# Reshaping a two-helix minibinder at a bacterial enzyme's surface

The target is D-glycero-beta-D-manno-heptose 1-phosphate adenylyltransferase from Flavobacteriales: MSNAKIISLSQAEMDAEHWKSNGKTVVFTNGVFDIMHKGHCQYLKEASKMGDRLIIGLNSDASVKRLGKGDKRPINDQDARAFVLSCLYFIDAIVVFDQDTPLEIIQVIKPNILVKGGDYYESETDKSSDKYIVGSDIVKEEGGKVRTIDLVEGYSTTSIIEKMKNG

The starting design is a 64-residue minibinder: DEDELEELYLELFADFLQIVMKTYENNNMDEEEREKFEEFVEELALKFDEAFEEFKKLEKEKKQ

The two are predicted to dock like this:
């Protein structure tokens, strides 16, 4: 009962190279995705629209525990988190990683578009900054792009303020 | 319109996935039970996607 979307890093490397060689734009994002809600689904759908194939780097249980988010995290084990993600039709591959950051998986996959959410800055170059996107320099050096997506469902303070000013 | 339909679909599907996650959290499924559960969920997810594609077709036909 293996899930075809949940693959090894080596398989993801081969798939990404195959897709890119056929003119497909490969999008990559990563996360824990422990408690999925509509905001996460919208975020992932928006990421998928940026290209032709969406690859998710998913933190392993061990990786999550080392991030220091608390002893109760992750609430759902990595197999459950991967399975839930795999139910989304617009996700093409899911790769579980054990490292503390997605740097190594990004180096292997070499996505055309690296996507992050929240308060990260696409242009941030200071690697010690809270706003720096791991792997962004590598992706840009390879000719790729880095993008951000708001995690708030259109109710962000910025979005509300813009509607008030323009409306 | 089609964008509004997609947003409603994602909202409903996210709620469905939350039920799936809650089922994992609340149940001590063995490997066989978990496989059967996941097969059932995959089948429902596929049906949900097929229905959504059909609704999008009907929406386009109305605009023409």

The target site has a nonpolar center that includes Met36, Phe83, Val84, Cys87 and Leu88. Around it lie the target's Lys38, Lys45, Lys49 and Tyr89, and a loop carrying Ile75, Asn76 and Asp77. The binder's first helix runs across this surface, while its second mainly meets target Phe83 and Tyr89.

All structures and binding effects here come from computation, not measurement. Each candidate adds binder mutations to the baseline, the best design so far, and is compared with it.

## The charged rim and nonpolar center

The first candidate combines Glu11Lys and Glu38Leu. Binder Glu11, on the first helix, forms a salt bridge with target Lys38, and Glu38, on the second, rests against target Phe83. Predicted affinity falls sharply, and no reliable binding pose emerges. Repulsion between the lysines is plausible, though either mutation could be responsible.

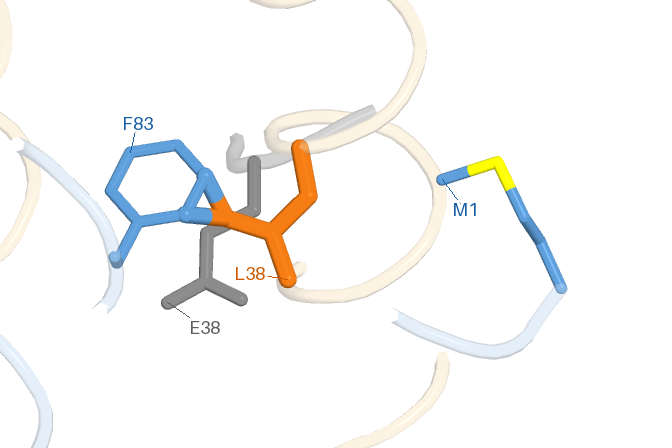
Glu38Leu is shown near target Met1 and Phe83, with the old side chain gray, the new one orange and target residues blue. These views use one predicted model apiece and draw its polar contacts as dashes; the description keeps to bonds found in a majority of the models.

Next come Glu6Gln and Leu17Asp, both on the first helix. Binder Glu6 pairs with target Lys45 and Lys49, while Leu17 sits against target Val84, Cys87 and Leu88. The pair is computed to be very unfavorable, leaving the binder's placement uncertain. Burying aspartate is a likely cost, since a charge pulled out of water gets little compensation from nonpolar neighbors.

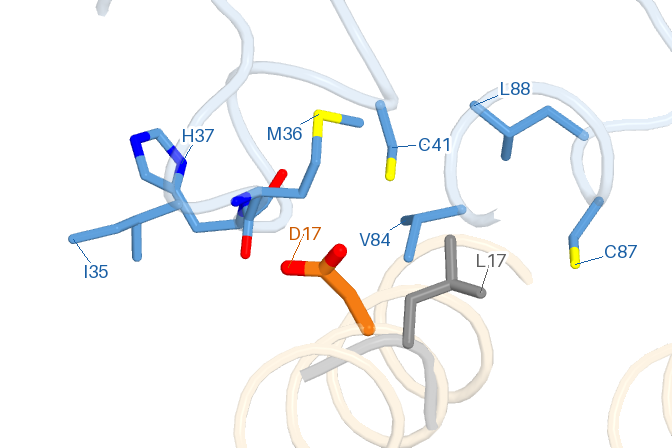
Leu17Asp is overlaid on the earlier design's pose, near target Met36, Val84, Cys87 and Leu88.

Glu11Tyr, Arg34Gln, Glu38Met and Asp49Tyr arrive together. The first two replace salt-bridge partners of target Lys38 and Asp77, and the others replace residues touching target Phe83 and Tyr89. Predicted affinity falls steeply, again without a dependable pose. Giving up those charge pairs may contribute.

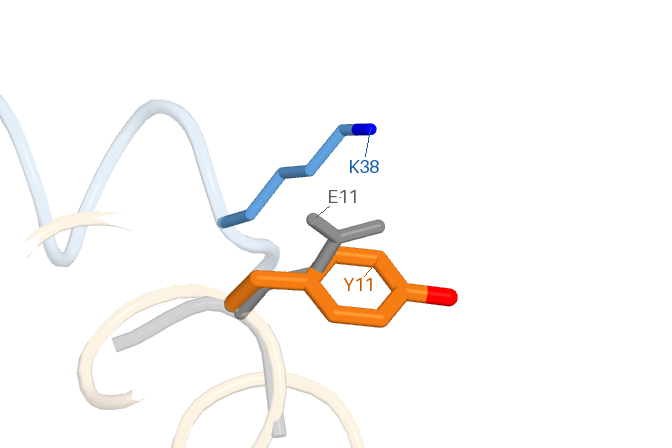
Glu11Tyr is shown beside target Lys38.

## Around target Val84 and Phe83

Phe13Met, Leu17Met and Met21Leu alter the first helix, joined by Glu50Ser on the second. Binder Phe13 and Leu17 both touch target Cys87 and Leu88, with Leu17 also reaching target Val84. Binder Met21 meets target Ile35, Met36 and Val84, while Glu50 has no lasting contact. Predicted affinity rises, and all four mutations enter the baseline.

Binder Met13 keeps its predecessor's partners, Met17 touches target Met36, Val84 and Leu88, and Leu21 meets target Met36, Asn76, Ala80 and Val84. Unchanged binder residues join in: Val20 against target Phe83 and Val84, and Ala45 against target Cys87. The reshaped nonpolar face may let both helices settle closer, though no single mutation can take the credit.

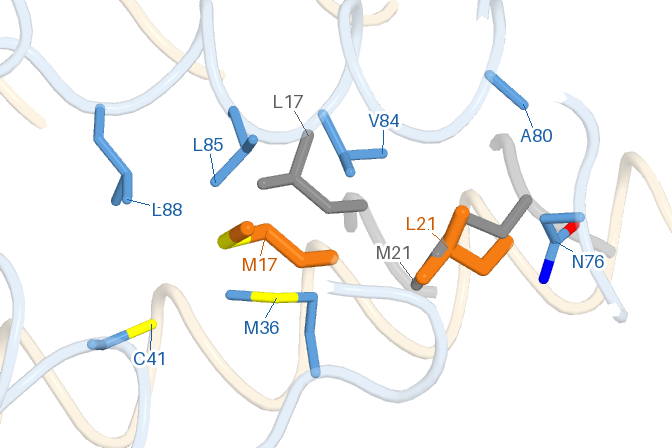
Met21Leu and Leu17Met appear with target residues including Met36, Ala80, Val84 and Leu88.

Glu38Asp shortens a side chain lying against target Phe83. Predicted affinity is essentially unchanged, so the baseline stands. Aspartate still reaches the ring, and although binder Val20 and Tyr24 lose touch with it and Leu21 leaves target Met36, these shifts seem to cost little.

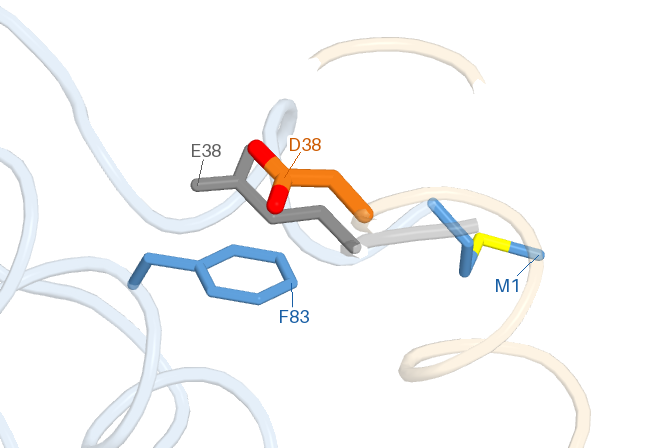
Glu38Asp is shown with target Met1 and Phe83.

Another candidate carries Glu6Gln, Val20Leu, Leu21Asn and Ala45Phe. Binder Glu6 pairs with target Lys45 and Lys49, Val20 and Leu21 share target Val84, and Ala45 touches target Cys87. The set is computed to be strongly unfavorable.

Gln6 trades the salt bridges for a hydrogen bond to target Tyr89. Asn21 touches target Ile35 and hydrogen-bonds to the target's Met36 backbone, Leu20 keeps only target Val84, and Phe45 stays on target Cys87. The new hydrogen bonds probably cannot repay the lost packing and charge pairing.

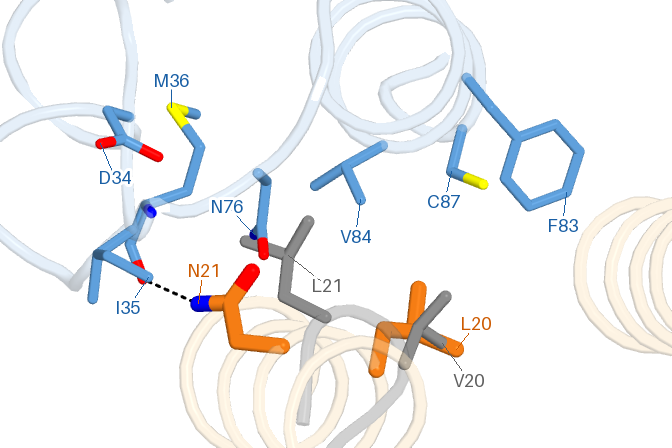
Leu21Asn and Val20Leu appear near target Ile35, Met36, Phe83 and Val84.

Glu42Thr changes a second-helix residue that hydrogen-bonds to target Asn3 and leans on target Phe83. The computed effect is about neutral, and glutamate stays. Threonine loses the hydrogen bond and only grazes the ring, suggesting that neither contact is essential.

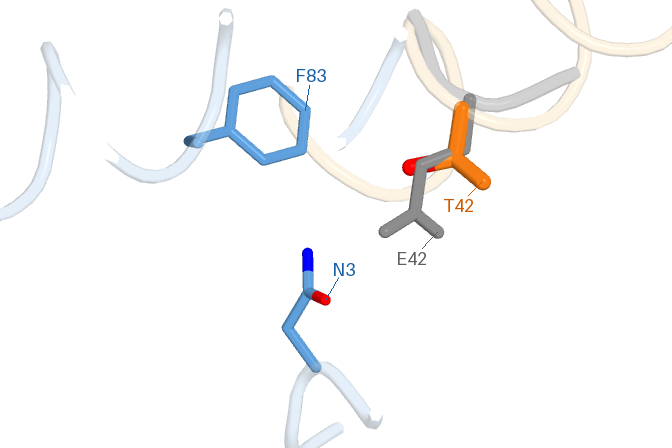
Glu42Thr is shown with target Asn3 and Phe83.

Met17Gln comes paired with Glu35Phe. Binder Met17 nestles among target Met36, Val84 and Leu88, whereas Glu35, on the second helix, just brushes target Met1. A large fall in predicted affinity follows. Gln17 still touches target Val84 and Leu88 and hydrogen-bonds to the former's backbone, but loses target Met36, while Phe35 finds no stable partner. As with aspartate, a polar group at position 17 seems poorly suited to this patch.

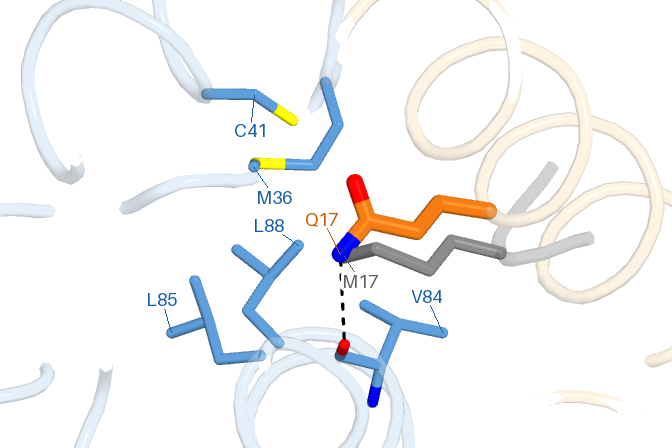
Met17Gln appears among target Met36, Cys41, Val84, Leu85 and Leu88.

Leu21Arg, on its own, replaces the leucine touching target Met36, Asn76, Ala80 and Val84. It is computed to be highly unfavorable, and the binder cannot be placed with confidence. A long, charged side chain probably fits badly in a mostly nonpolar space that accepts leucine or methionine.

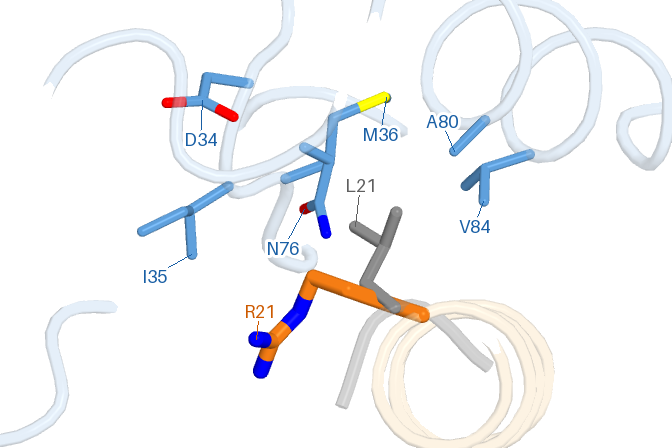
Leu21Arg is shown near target Met36, Asn76, Ala80 and Val84.

## Along the flanks of the site

Leu10Phe, Glu35Asp, Val41Leu and Ala45Val span both helices. Binder Leu10 lies among target Cys41, Gln42, Lys45 and Phe90. Glu35 skims target Met1, Val41 meets target Phe83, and Ala45 meets target Cys87. Predicted affinity falls a long way, with no trustworthy pose to inspect. Three packing residues grow at once, so crowding is a reasonable guess.

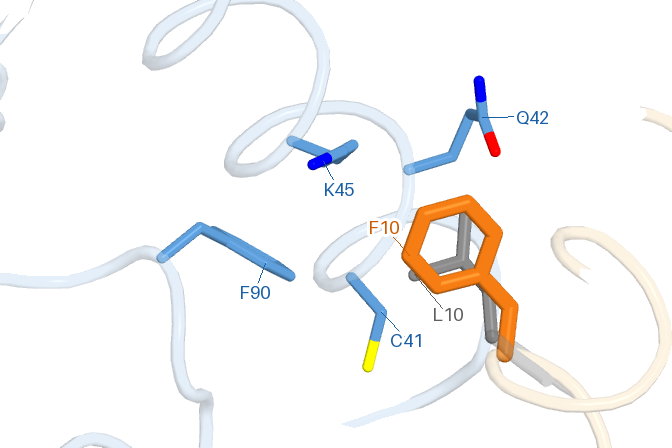
Leu10Phe appears with target Cys41, Gln42, Lys45 and Phe90.

Late in the first helix, Tyr24Ser removes a ring that covers target Ala80 and Phe83. This single mutation is computed to be very unfavorable. Serine hardly reaches target Ala80, which suggests that the position needs nonpolar bulk.

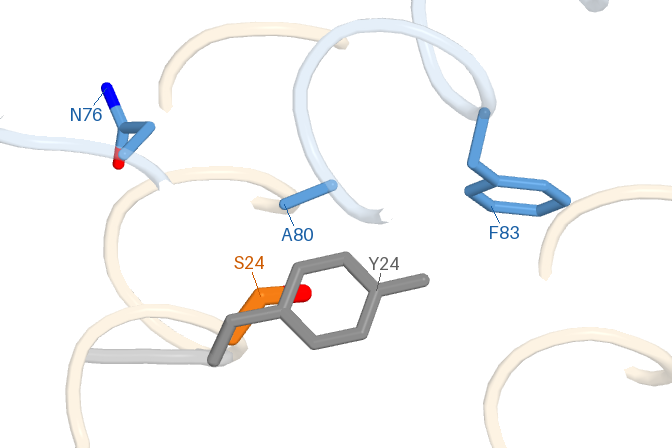
Tyr24Ser is shown beside target Asn76, Ala80 and Phe83.

Glu25Asn and Glu35Gln neutralize two binder acids, one resting on target Ile75 and the other grazing target Met1. Predicted affinity holds roughly steady, and neither is kept. Asn25 hydrogen-bonds to target Asn76, Gln35 remains marginal, and binder Leu21 loses target Met36. Neither negative charge appears necessary.

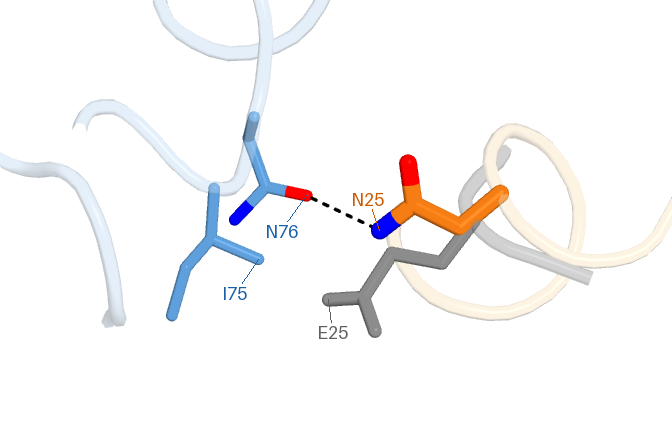
Glu25Asn appears next to target Ile75 and Asn76.

The next pair is Ala14Arg and Glu35Thr. Binder Ala14, midway along the first helix, sits against target His37 and Lys38, while Glu35 has only its faint contact with target Met1. Here predicted affinity falls heavily. Arg14 keeps only target Lys38, and Thr35 has no consistent partner. Binder Leu10 and Glu11 also lose packing on target Gln42 and Lys38, respectively. A bulky positive residue beside a lysine may push this stretch of helix away.

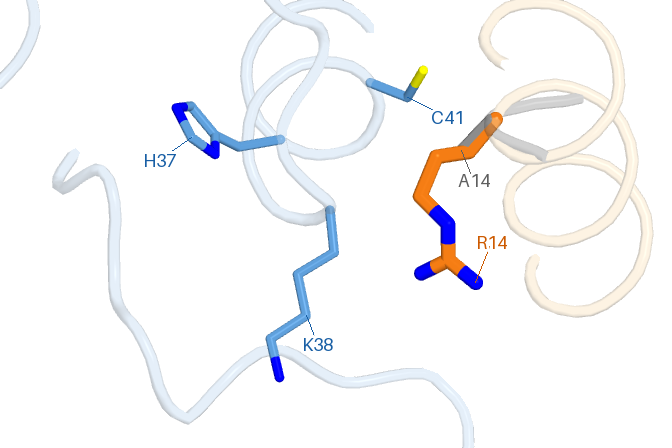
Ala14Arg is shown with target His37, Lys38 and Cys41.

## Target Tyr89 and the lysines

Phe52Tyr adds a hydroxyl to a second-helix ring that touches target Tyr89 in the baseline. The mutation is computed to be favorable and is carried forward. Tyr52 keeps the same partner, and binder Met17 gains target Cys41, but Glu6 loses its salt bridge to target Lys45 and Val20 leaves target Phe83. These contacts do not clearly explain the gain.

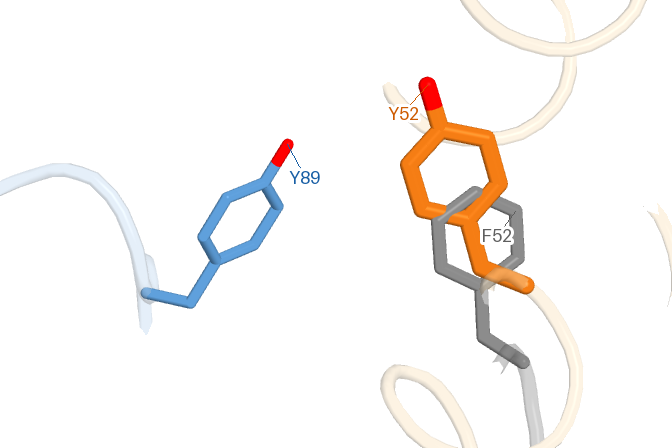
Phe52Tyr is shown beside target Tyr89.

Glu6Asn, Glu7Ala, Tyr9Arg and Glu11Asp rework the start of the first helix. Binder Glu6 pairs with target Lys49, Glu7 pairs with target Lys38, Glu11 touches that same lysine, and Tyr9 lies against target Tyr89. Together they are computed to be strongly unfavorable.

Asp11 forms a salt bridge with target Lys38 and Arg9 still meets target Tyr89, but Asn6 and Ala7 give up their charge pairs. Making this segment more positive probably suits the target's lysines poorly.

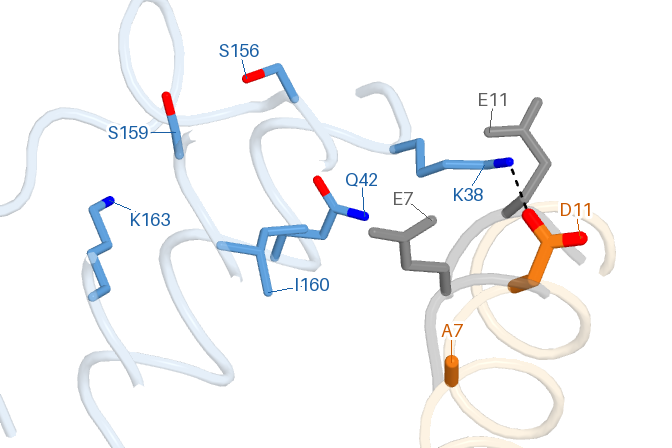
Glu11Asp and Glu7Ala appear with target residues including Lys38, Gln42 and Lys163.

## The target's Ile75 loop

Tyr24Leu and Glu25Lys change neighboring binder residues. Tyr24 covers target Ala80 and Phe83, while Glu25 touches target Ile75 and hydrogen-bonds to target Asn76. Predicted affinity rises, and both join the baseline.

Leu24 holds on to target Ala80, Lys25 lies along target Ile75 and hydrogen-bonds to its backbone, and binder Val20 regains target Phe83. Leucine may supply the bulk that serine lacks, and lysine offers a long carbon chain tipped with a hydrogen-bond donor. Their separate contributions are unknown.

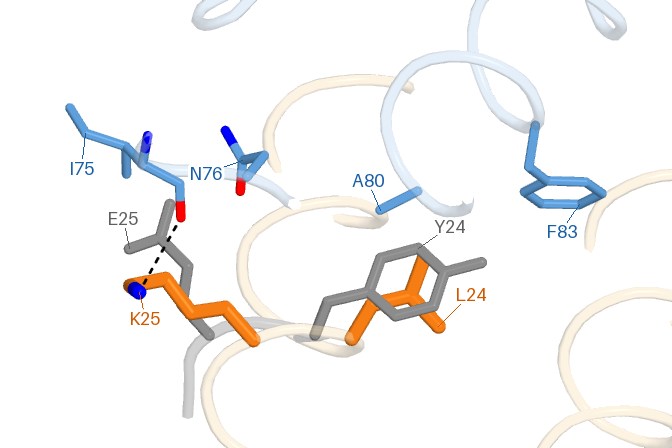
Tyr24Leu and Glu25Lys are shown with target Ile75, Asn76, Ala80 and Phe83.

## The whole interface

The best design carries Phe13Met, Leu17Met, Met21Leu, Tyr24Leu, Glu25Lys, Glu50Ser and Phe52Tyr. Its interface is confidently modelled, and its predicted affinity is far above that of the start.

Its sequence is: DEDELEELYLELMADFMQIVLKTLKNNNMDEEEREKFEEFVEELALKFDSAYEEFKKLEKEKKQ

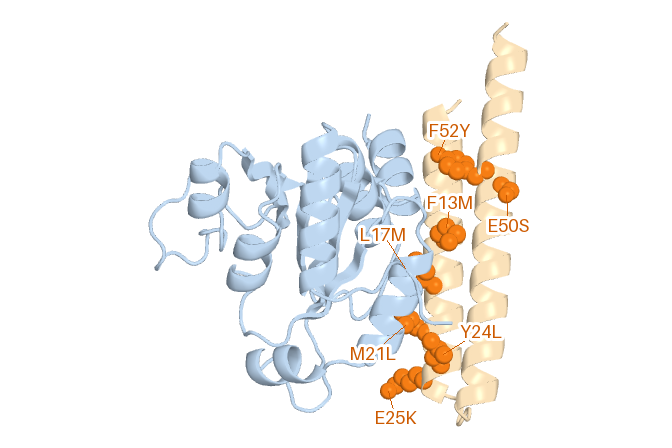
The final complex shows the target in pale blue and the binder in pale orange, with side chains that differ from the start as orange spheres.

The predictions favor a nonpolar stripe along the binder's first helix: Leu10, Met13, Ala14, Met17, Val20, Leu21 and Leu24. Positions 17 and 21 suit methionine or leucine against target Val84, position 24 needs enough bulk to reach target Ala80, and position 14 probably needs to stay small. On the second helix, the favored design puts Val41 on target Phe83, a small Ala45 on target Cys87 and Tyr52 on target Tyr89.

At the edges, the predictions favor acidic residues at binder positions 6, 7 and 11, facing the target's lysines, with binder Gln18 and Lys25 hydrogen-bonding to target backbone. Binder positions 35, 38 and 42 tolerate modest polar swaps. The changes to avoid are polar or charged side chains at 17 and 21, a tiny one at 24, and probably added positive charge near target Lys38. Of these, only the warnings against arginine at 21 and serine at 24 rest on single mutations.